Scientist: Which surface of the target does this nanobody cover?

Colleague: A largely helical patch on an alkylhydroperoxidase family enzyme from Paenibacillus, with hydrophobic side chains in the middle and polar ones around the rim. All structures and binding outcomes here are computed, not measured.

Scientist: The target sequence is: MPIISFSTHGETPFQRLLGHQPSVMQHWNSLGDVLAGDSLLSARLKEEVRRTLAQRNGCMYCRAKGQPDPKPEEAAISMATGLAELFLQTGGNVDSAVFPVLREHFSDAQLSELCAWICFTIASQWFGAALRLEPEKDIPTP

The starting binder, numbered sequentially rather than by an antibody scheme, is: QVQLVETGGGLVQPGGSLRLSCTASGFTISPYLMTWYRQAPGKQRELVAVIGSTGSATNYTDSVRGRFTISRDNTKNMVYLQMNSLKPEDTAVYYCNVLGYGSWGQGTQVTVSS

The binder's Thr54, in CDR2, hydrogen-bonds to target Glu104. Does Thr54Val make it less sticky?

Colleague: No, it is predicted to be about equally sticky, so the start remains the running best. Valine lacks the hydroxyl and only grazes Glu104, suggesting that bond is dispensable.

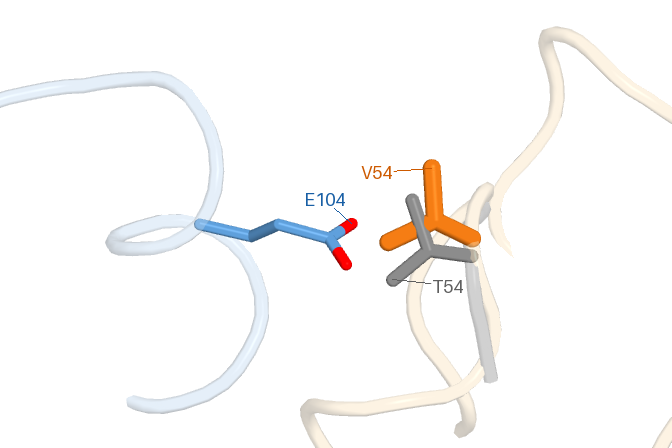
Thr54Val beside target Glu104, with the old side chain gray, the new one orange and target residues blue. Each close-up shows one of several predicted models, with close polar atoms joined by dashes; the discussion ignores those that don't recur across predictions.

Scientist: Ile51, in CDR2, just brushes target Val101. Is Ile51Phe expected to increase affinity?

Colleague: No, a decrease is expected. Phenylalanine also only brushes Val101, while the backbones of binder Gly55 and Ser56 gain hydrogen bonds to target Glu104. These contacts don't explain the loss.

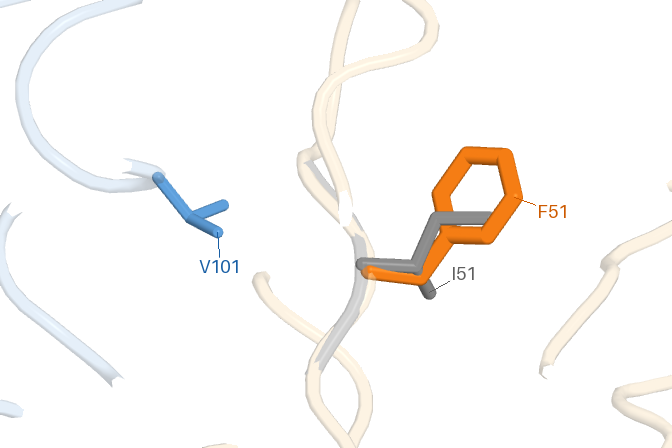
Ile51Phe near target Val101.

Scientist: Leu33, in CDR1, sits against target Met79, Val101 and Leu102. Ser53 hydrogen-bonds to target Glu104 and His105, and Ser56 skims Glu104. Is a mutant with Leu33Phe, Ser53Thr and Ser56Ile worse than the running best?

Colleague: Yes, it is predicted to bind far worse. Phe33 additionally reaches His105, but Thr53 loses the hydrogen bonds and Ile56 has no lasting contact. The rigid ring may crowd its neighbours, though no substitution is isolated.

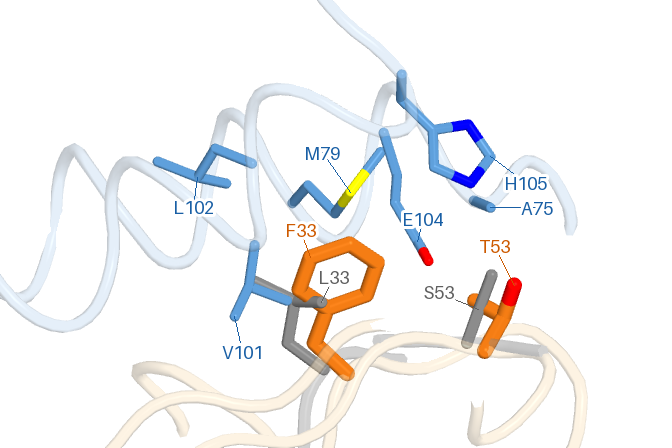
Leu33Phe and Ser53Thr with target Met79, Val101, Glu104 and His105.

Scientist: Gly100, in CDR3, hydrogen-bonds through its backbone to target Gln89. Does Gly100Ile reduce stickiness?

Colleague: Yes, in the prediction. That bond goes, isoleucine meets target Pro72 and Thr81, and binder Tyr101 bonds to the backbone of target Pro70. Making room for a side chain probably displaces the loop.

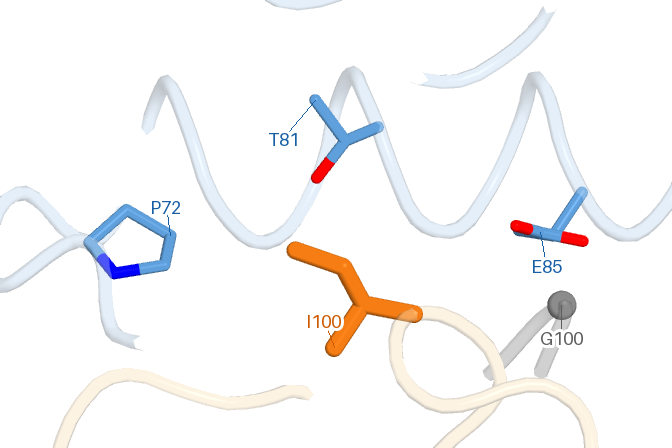
Gly100Ile near target Pro72 and Thr81, with the old binder overlaid on the new pose.

Scientist: Back to Thr54 and its bond to target Glu104. Should Thr54Ser raise affinity?

Colleague: No, little change is expected. Serine keeps a hydroxyl yet hardly reaches Glu104, again suggesting the bond contributes little.

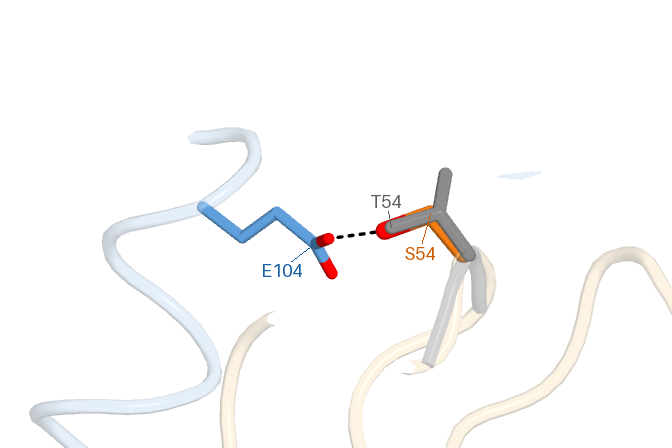
Thr54Ser beside target Glu104.

Scientist: Does Leu33Met, where leucine meets target Met79, Val101 and Leu102, give a worse binder?

Colleague: No, it is predicted to bind better and becomes the running best. Methionine touches the same residues. Its flexible, unbranched chain may fit this hydrophobic patch more comfortably than leucine or phenylalanine.

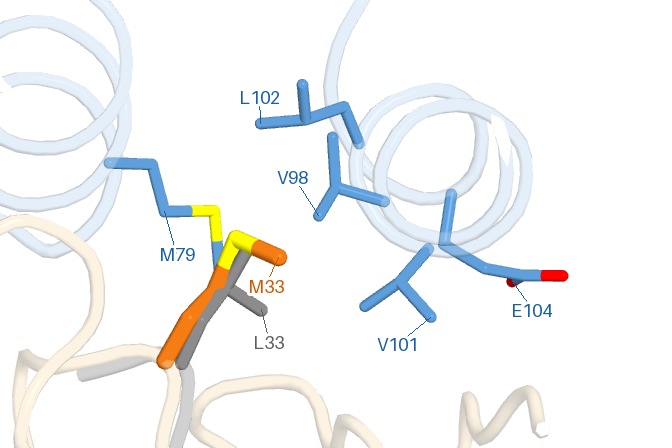
Leu33Met among target Met79, Val98, Val101 and Leu102.

Scientist: Tyr32, in CDR1, rests on target Ser78, while Gly100 bonds to target Gln89 and binder Tyr101 grazes it. Do Tyr32Gly, Gly100Ser and Tyr101Thr make the binder less sticky?

Colleague: Yes, far less, as modelled. Gly32 scarcely reaches Ser78, Ser100 only brushes target Arg56 and Glu85, and Thr101 has no stable contact. Losing both the ring and the Gln89 bond probably loosens the fit.

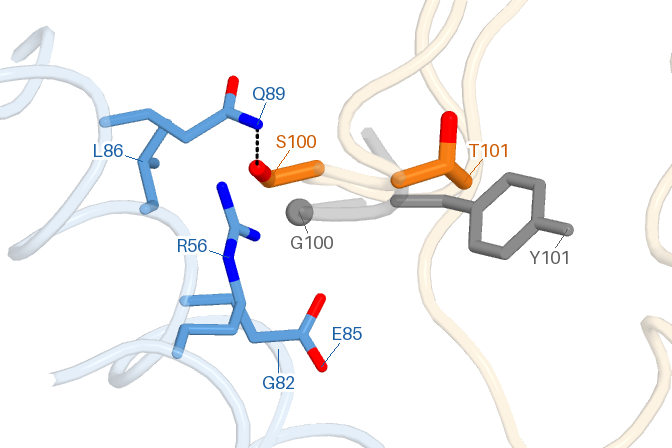
Gly100Ser and Tyr101Thr near target Arg56, Glu85 and Gln89.

Scientist: Pro31, in CDR1, touches target Glu73 and, like Tyr32, target Ser78. Gly52 skims target Met79 and Val101. Are Pro31Arg, Tyr32Phe and Gly52Tyr expected to increase affinity?

Colleague: No, a large decrease is expected, with no reliable placement of the binder. Tyrosine may not fit where glycine sat, but that is conjecture.

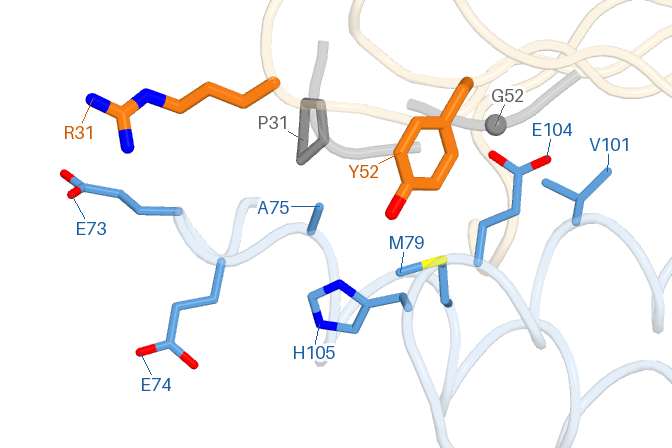
Pro31Arg and Gly52Tyr with target Glu73, Met79 and Val101.

Scientist: In CDR2, Val50 leans on target Val101 and Thr58 grazes it, while Ser53 now just brushes target Ala75 and Met79. Is binding worse after Val50Thr, Ser53Ile and Thr58Trp?

Colleague: Yes, far worse by prediction, and the binding position is too uncertain to read contacts. Threonine's hydroxyl may suit the nonpolar Val101 poorly.

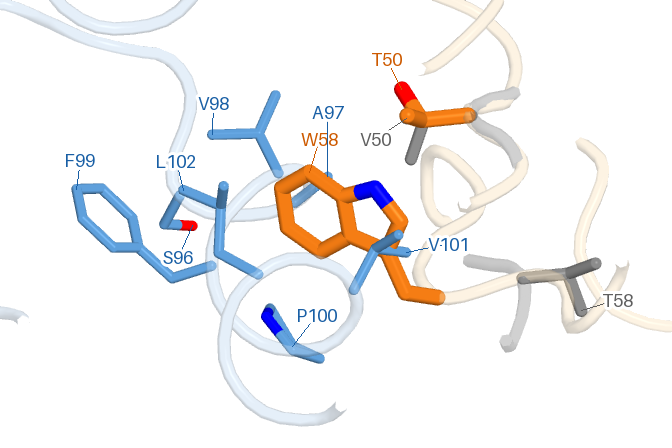
Thr58Trp and Val50Thr near target Pro100 and Val101, overlaid on the earlier design's pose.

Scientist: Asn59 bonds to the backbone of target Ala97 and touches target Pro100. Ser53 skims target Ala75 and Met79, and Gly100 holds target Gln89. Do Ser53Leu, Asn59Tyr and Gly100Leu lessen stickiness?

Colleague: Yes, a large loss is predicted, with no convincing arrangement of the complex. Disturbing the hydrogen bonds to both Ala97 and Gln89 could be responsible.

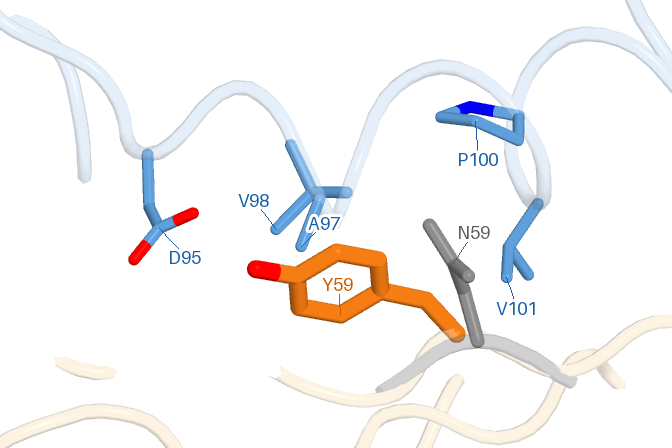
Asn59Tyr near target Ala97 and Pro100, overlaid on the earlier design's pose.

Scientist: Pro31 touches target Glu73 and bonds through its backbone to target Ser78. Ala57 meets target Val101 and Glu104, and Tyr101 grazes target Gln89. Should Pro31Ile, Ala57Val and Tyr101Ser increase affinity?

Colleague: Yes, an increase is expected, and this mutant becomes the running best. Ile31 keeps the Ser78 bond and spreads across target Pro72, Glu73, Glu74 and Ala75. Val57 and Ser101 retain their predecessors' partners. Broader packing plausibly helps, but the credit cannot be divided.

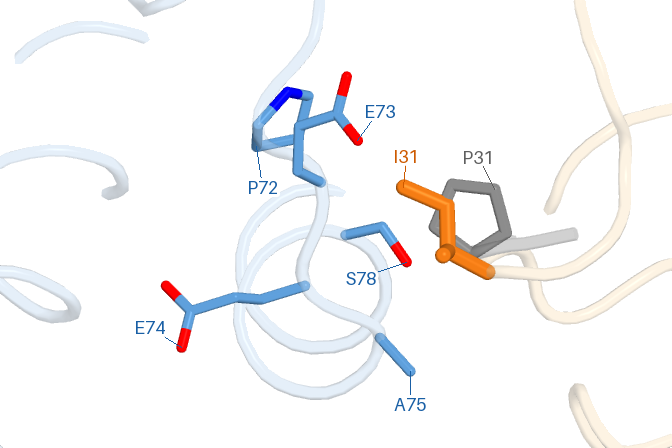
Pro31Ile against target Pro72 through Ala75 and Ser78.

Scientist: Ser53 and Thr54 now both hydrogen-bond to target Glu104, and Val57 touches it and target Val101. Do Ser53Trp, Thr54Lys and Val57Ile give a worse binder?

Colleague: No, predicted binding is about the same, so the running best stands. Trp53 lies against target Ala75 and Met79, Lys54 only grazes Glu104, Ile57 keeps its partners, and binder Asn59 leaves target Pro100. New packing may offset the lost bonds.

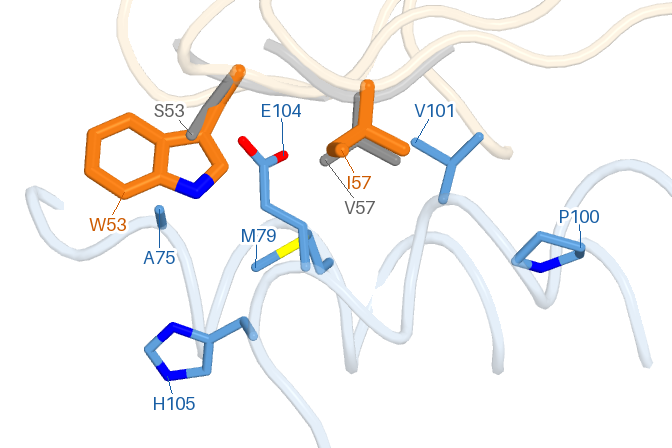
Ser53Trp and Val57Ile with target Ala75, Met79, Val101 and Glu104.

Scientist: Ile31 covers target Pro72 through Ala75, Gly55 skims target Glu104, and Ser101 skims target Gln89. Is the binder less sticky with Ile31Phe, Gly55Ala and Ser101Lys?

Colleague: No, it is modelled as about equally sticky and is not kept. Phe31 retains target Glu73, Glu74 and Ser78, Ala55 loses contact, and Lys101 stays marginal. New bonds from binder Gly26 and Tyr32 to target Lys71 and Pro72, respectively, may compensate for narrower packing.

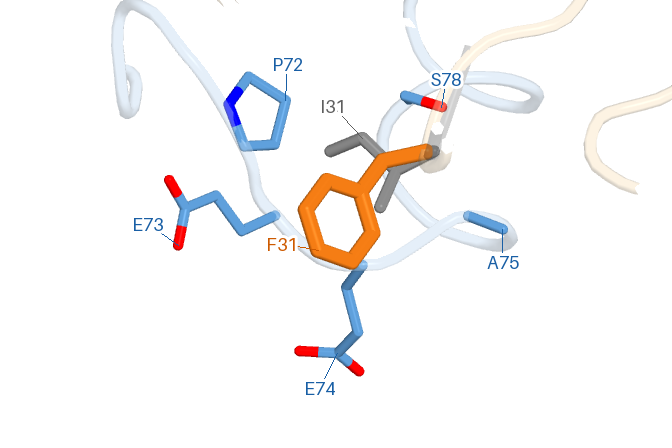
Ile31Phe beside target Glu73, Glu74 and Ser78.

Scientist: With Ser53 and Thr54 bonded to target Glu104, and Gly100 to target Gln89, should Ser53Ala, Thr54Arg and Gly100Phe increase affinity?

Colleague: No, a large decrease is expected. Arg54 forms a salt bridge with Glu104, but Ala53 makes only faint contacts and Phe100 moves to target Thr81. Binder Ile31 loses its bond to target Ser78, and Leu99 leaves target Val98. Bulk at binder position 100 may again shift the fit.

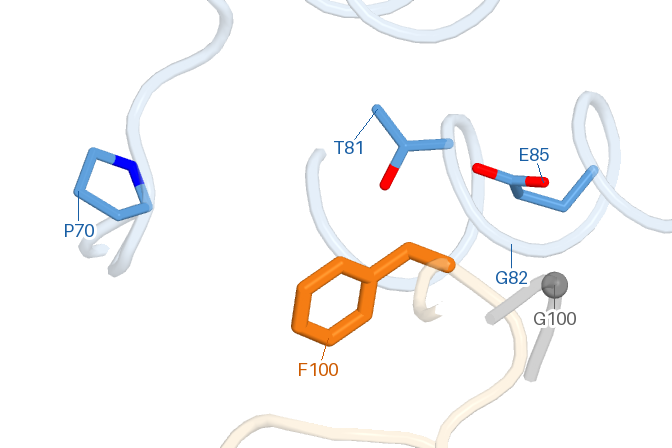
Gly100Phe near target Thr81 and Glu85, with the old binder overlaid on the new pose.

Scientist: Tyr32 rests on target Ser78, Val50 on target Val101, and Gly100 bonds to target Gln89. Is binding worse after Tyr32Leu, Val50Tyr and Gly100Pro?

Colleague: Yes, it is predicted to be far worse, with no trustworthy pose. Proline restricts the backbone and lacks an amide hydrogen, which may disrupt CDR3, though the other substitutions could contribute.

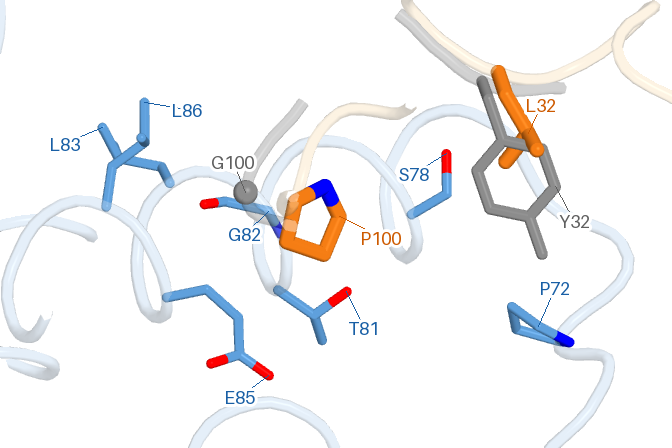
Gly100Pro and Tyr32Leu near target Ser78, Gly82 and Glu85, overlaid on the earlier design's pose.

Scientist: Ile31 spans target Pro72 through Ala75, Tyr32 meets target Ser78, and Ser56 brushes target Glu104. Do Ile31Ser, Tyr32Gly and Ser56Asp reduce stickiness?

Colleague: Yes, the prediction is less sticky. Ser31 bonds to Pro72's backbone and touches Glu73, Gly32 hardly reaches Ser78, and Asp56 makes no lasting contact. The smaller CDR1 side chains probably give up useful packing.

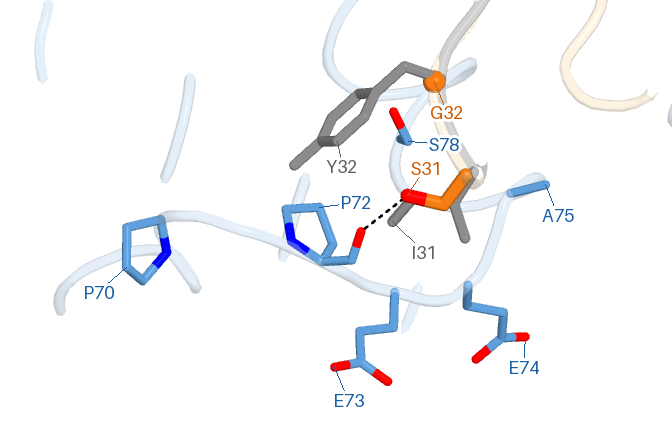
Ile31Ser and Tyr32Gly near target Pro72, Glu73 and Ser78.

Scientist: Ile31 has those same partners, Gly52 skims target Met79, Val101 and Glu104, and Ser53 bonds to Glu104. Are Ile31Phe, Gly52Met and Ser53Lys expected to increase affinity?

Colleague: No, a large decrease is expected, and the binder has no dependable placement. Phe31 was tolerated in another mutant, so suspicion falls on the CDR2 pair.

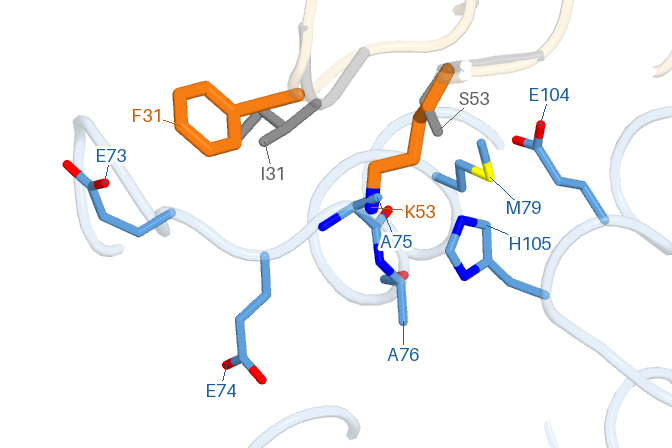
Ile31Phe and Ser53Lys near target Glu73, Ala75 and Glu104, overlaid on the earlier design's pose.

Scientist: Leu99, in CDR3, nestles against target Gly82, Leu86 and Val98. Gly52 grazes target Glu104, and Thr54 bonds to it. Do Gly52Ser, Thr54Glu and Leu99Pro give a worse binder?

Colleague: Yes, far worse in the prediction. Ser52 gains a bond to Glu104, but Glu54 brings a like charge close to it. Pro99 keeps only Leu86, and binder Met33 leaves target Met79. Repulsion and thinner hydrophobic packing probably both hurt.

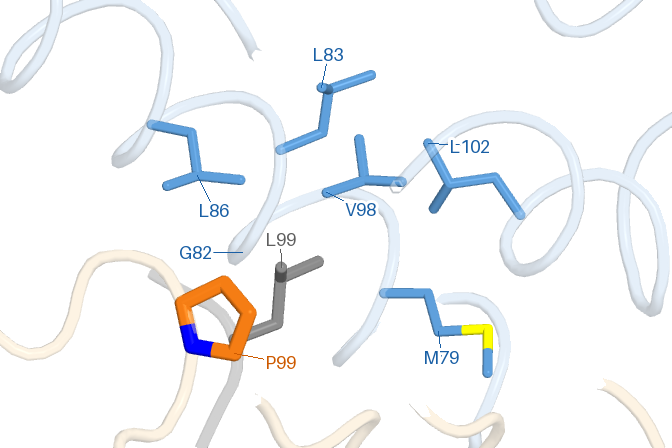
Leu99Pro with target Gly82, Leu86 and Val98.

Scientist: Which design comes out best overall?

Colleague: The mutant carrying Leu33Met, Pro31Ile, Ala57Val and Tyr101Ser. It is predicted to bind far better than the start, with a confidently modelled interface.

Its sequence is: QVQLVETGGGLVQPGGSLRLSCTASGFTISIYMMTWYRQAPGKQRELVAVIGSTGSVTNYTDSVRGRFTISRDNTKNMVYLQMNSLKPEDTAVYYCNVLGSGSWGQGTQVTVSS

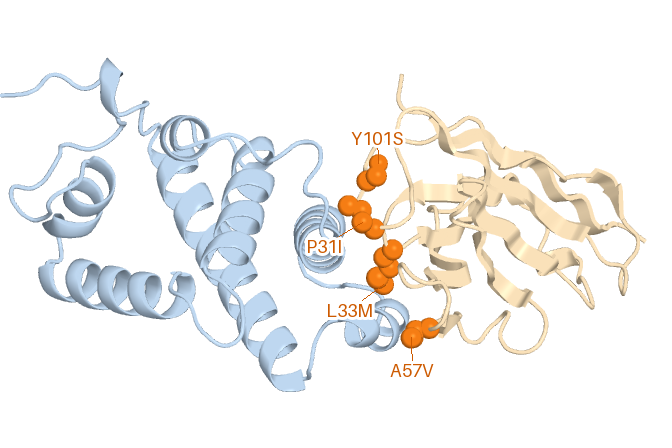
The final complex, with the target pale blue, the binder pale orange and side chains that differ from the start as orange spheres.

Scientist: What does this target want from a binder?

Colleague: The predictions favor a hydrophobic centre: flexible Met33 against target Met79, Val98, Val101 and Leu102, Leu99 against target Leu86, and Val50 and Val57 against target Val101. They favor a sizeable nonpolar side chain at binder position 31, over the target's Pro72 to Ala75 stretch, with Tyr32 beside it. At the rim, they favor keeping Asn59 bonded to target Ala97 and Gly100 bonded to target Gln89.

Binder position 54 tolerates several side chains, though an acid facing target Glu104 looks risky, and extra polar bonds do not guarantee a predicted gain. The predictions discourage phenylalanine at binder position 51 and side chains at 100. Replacing Tyr32, Val50, Gly52 or Leu99 also looks unfavorable, although that evidence comes only from combined substitutions.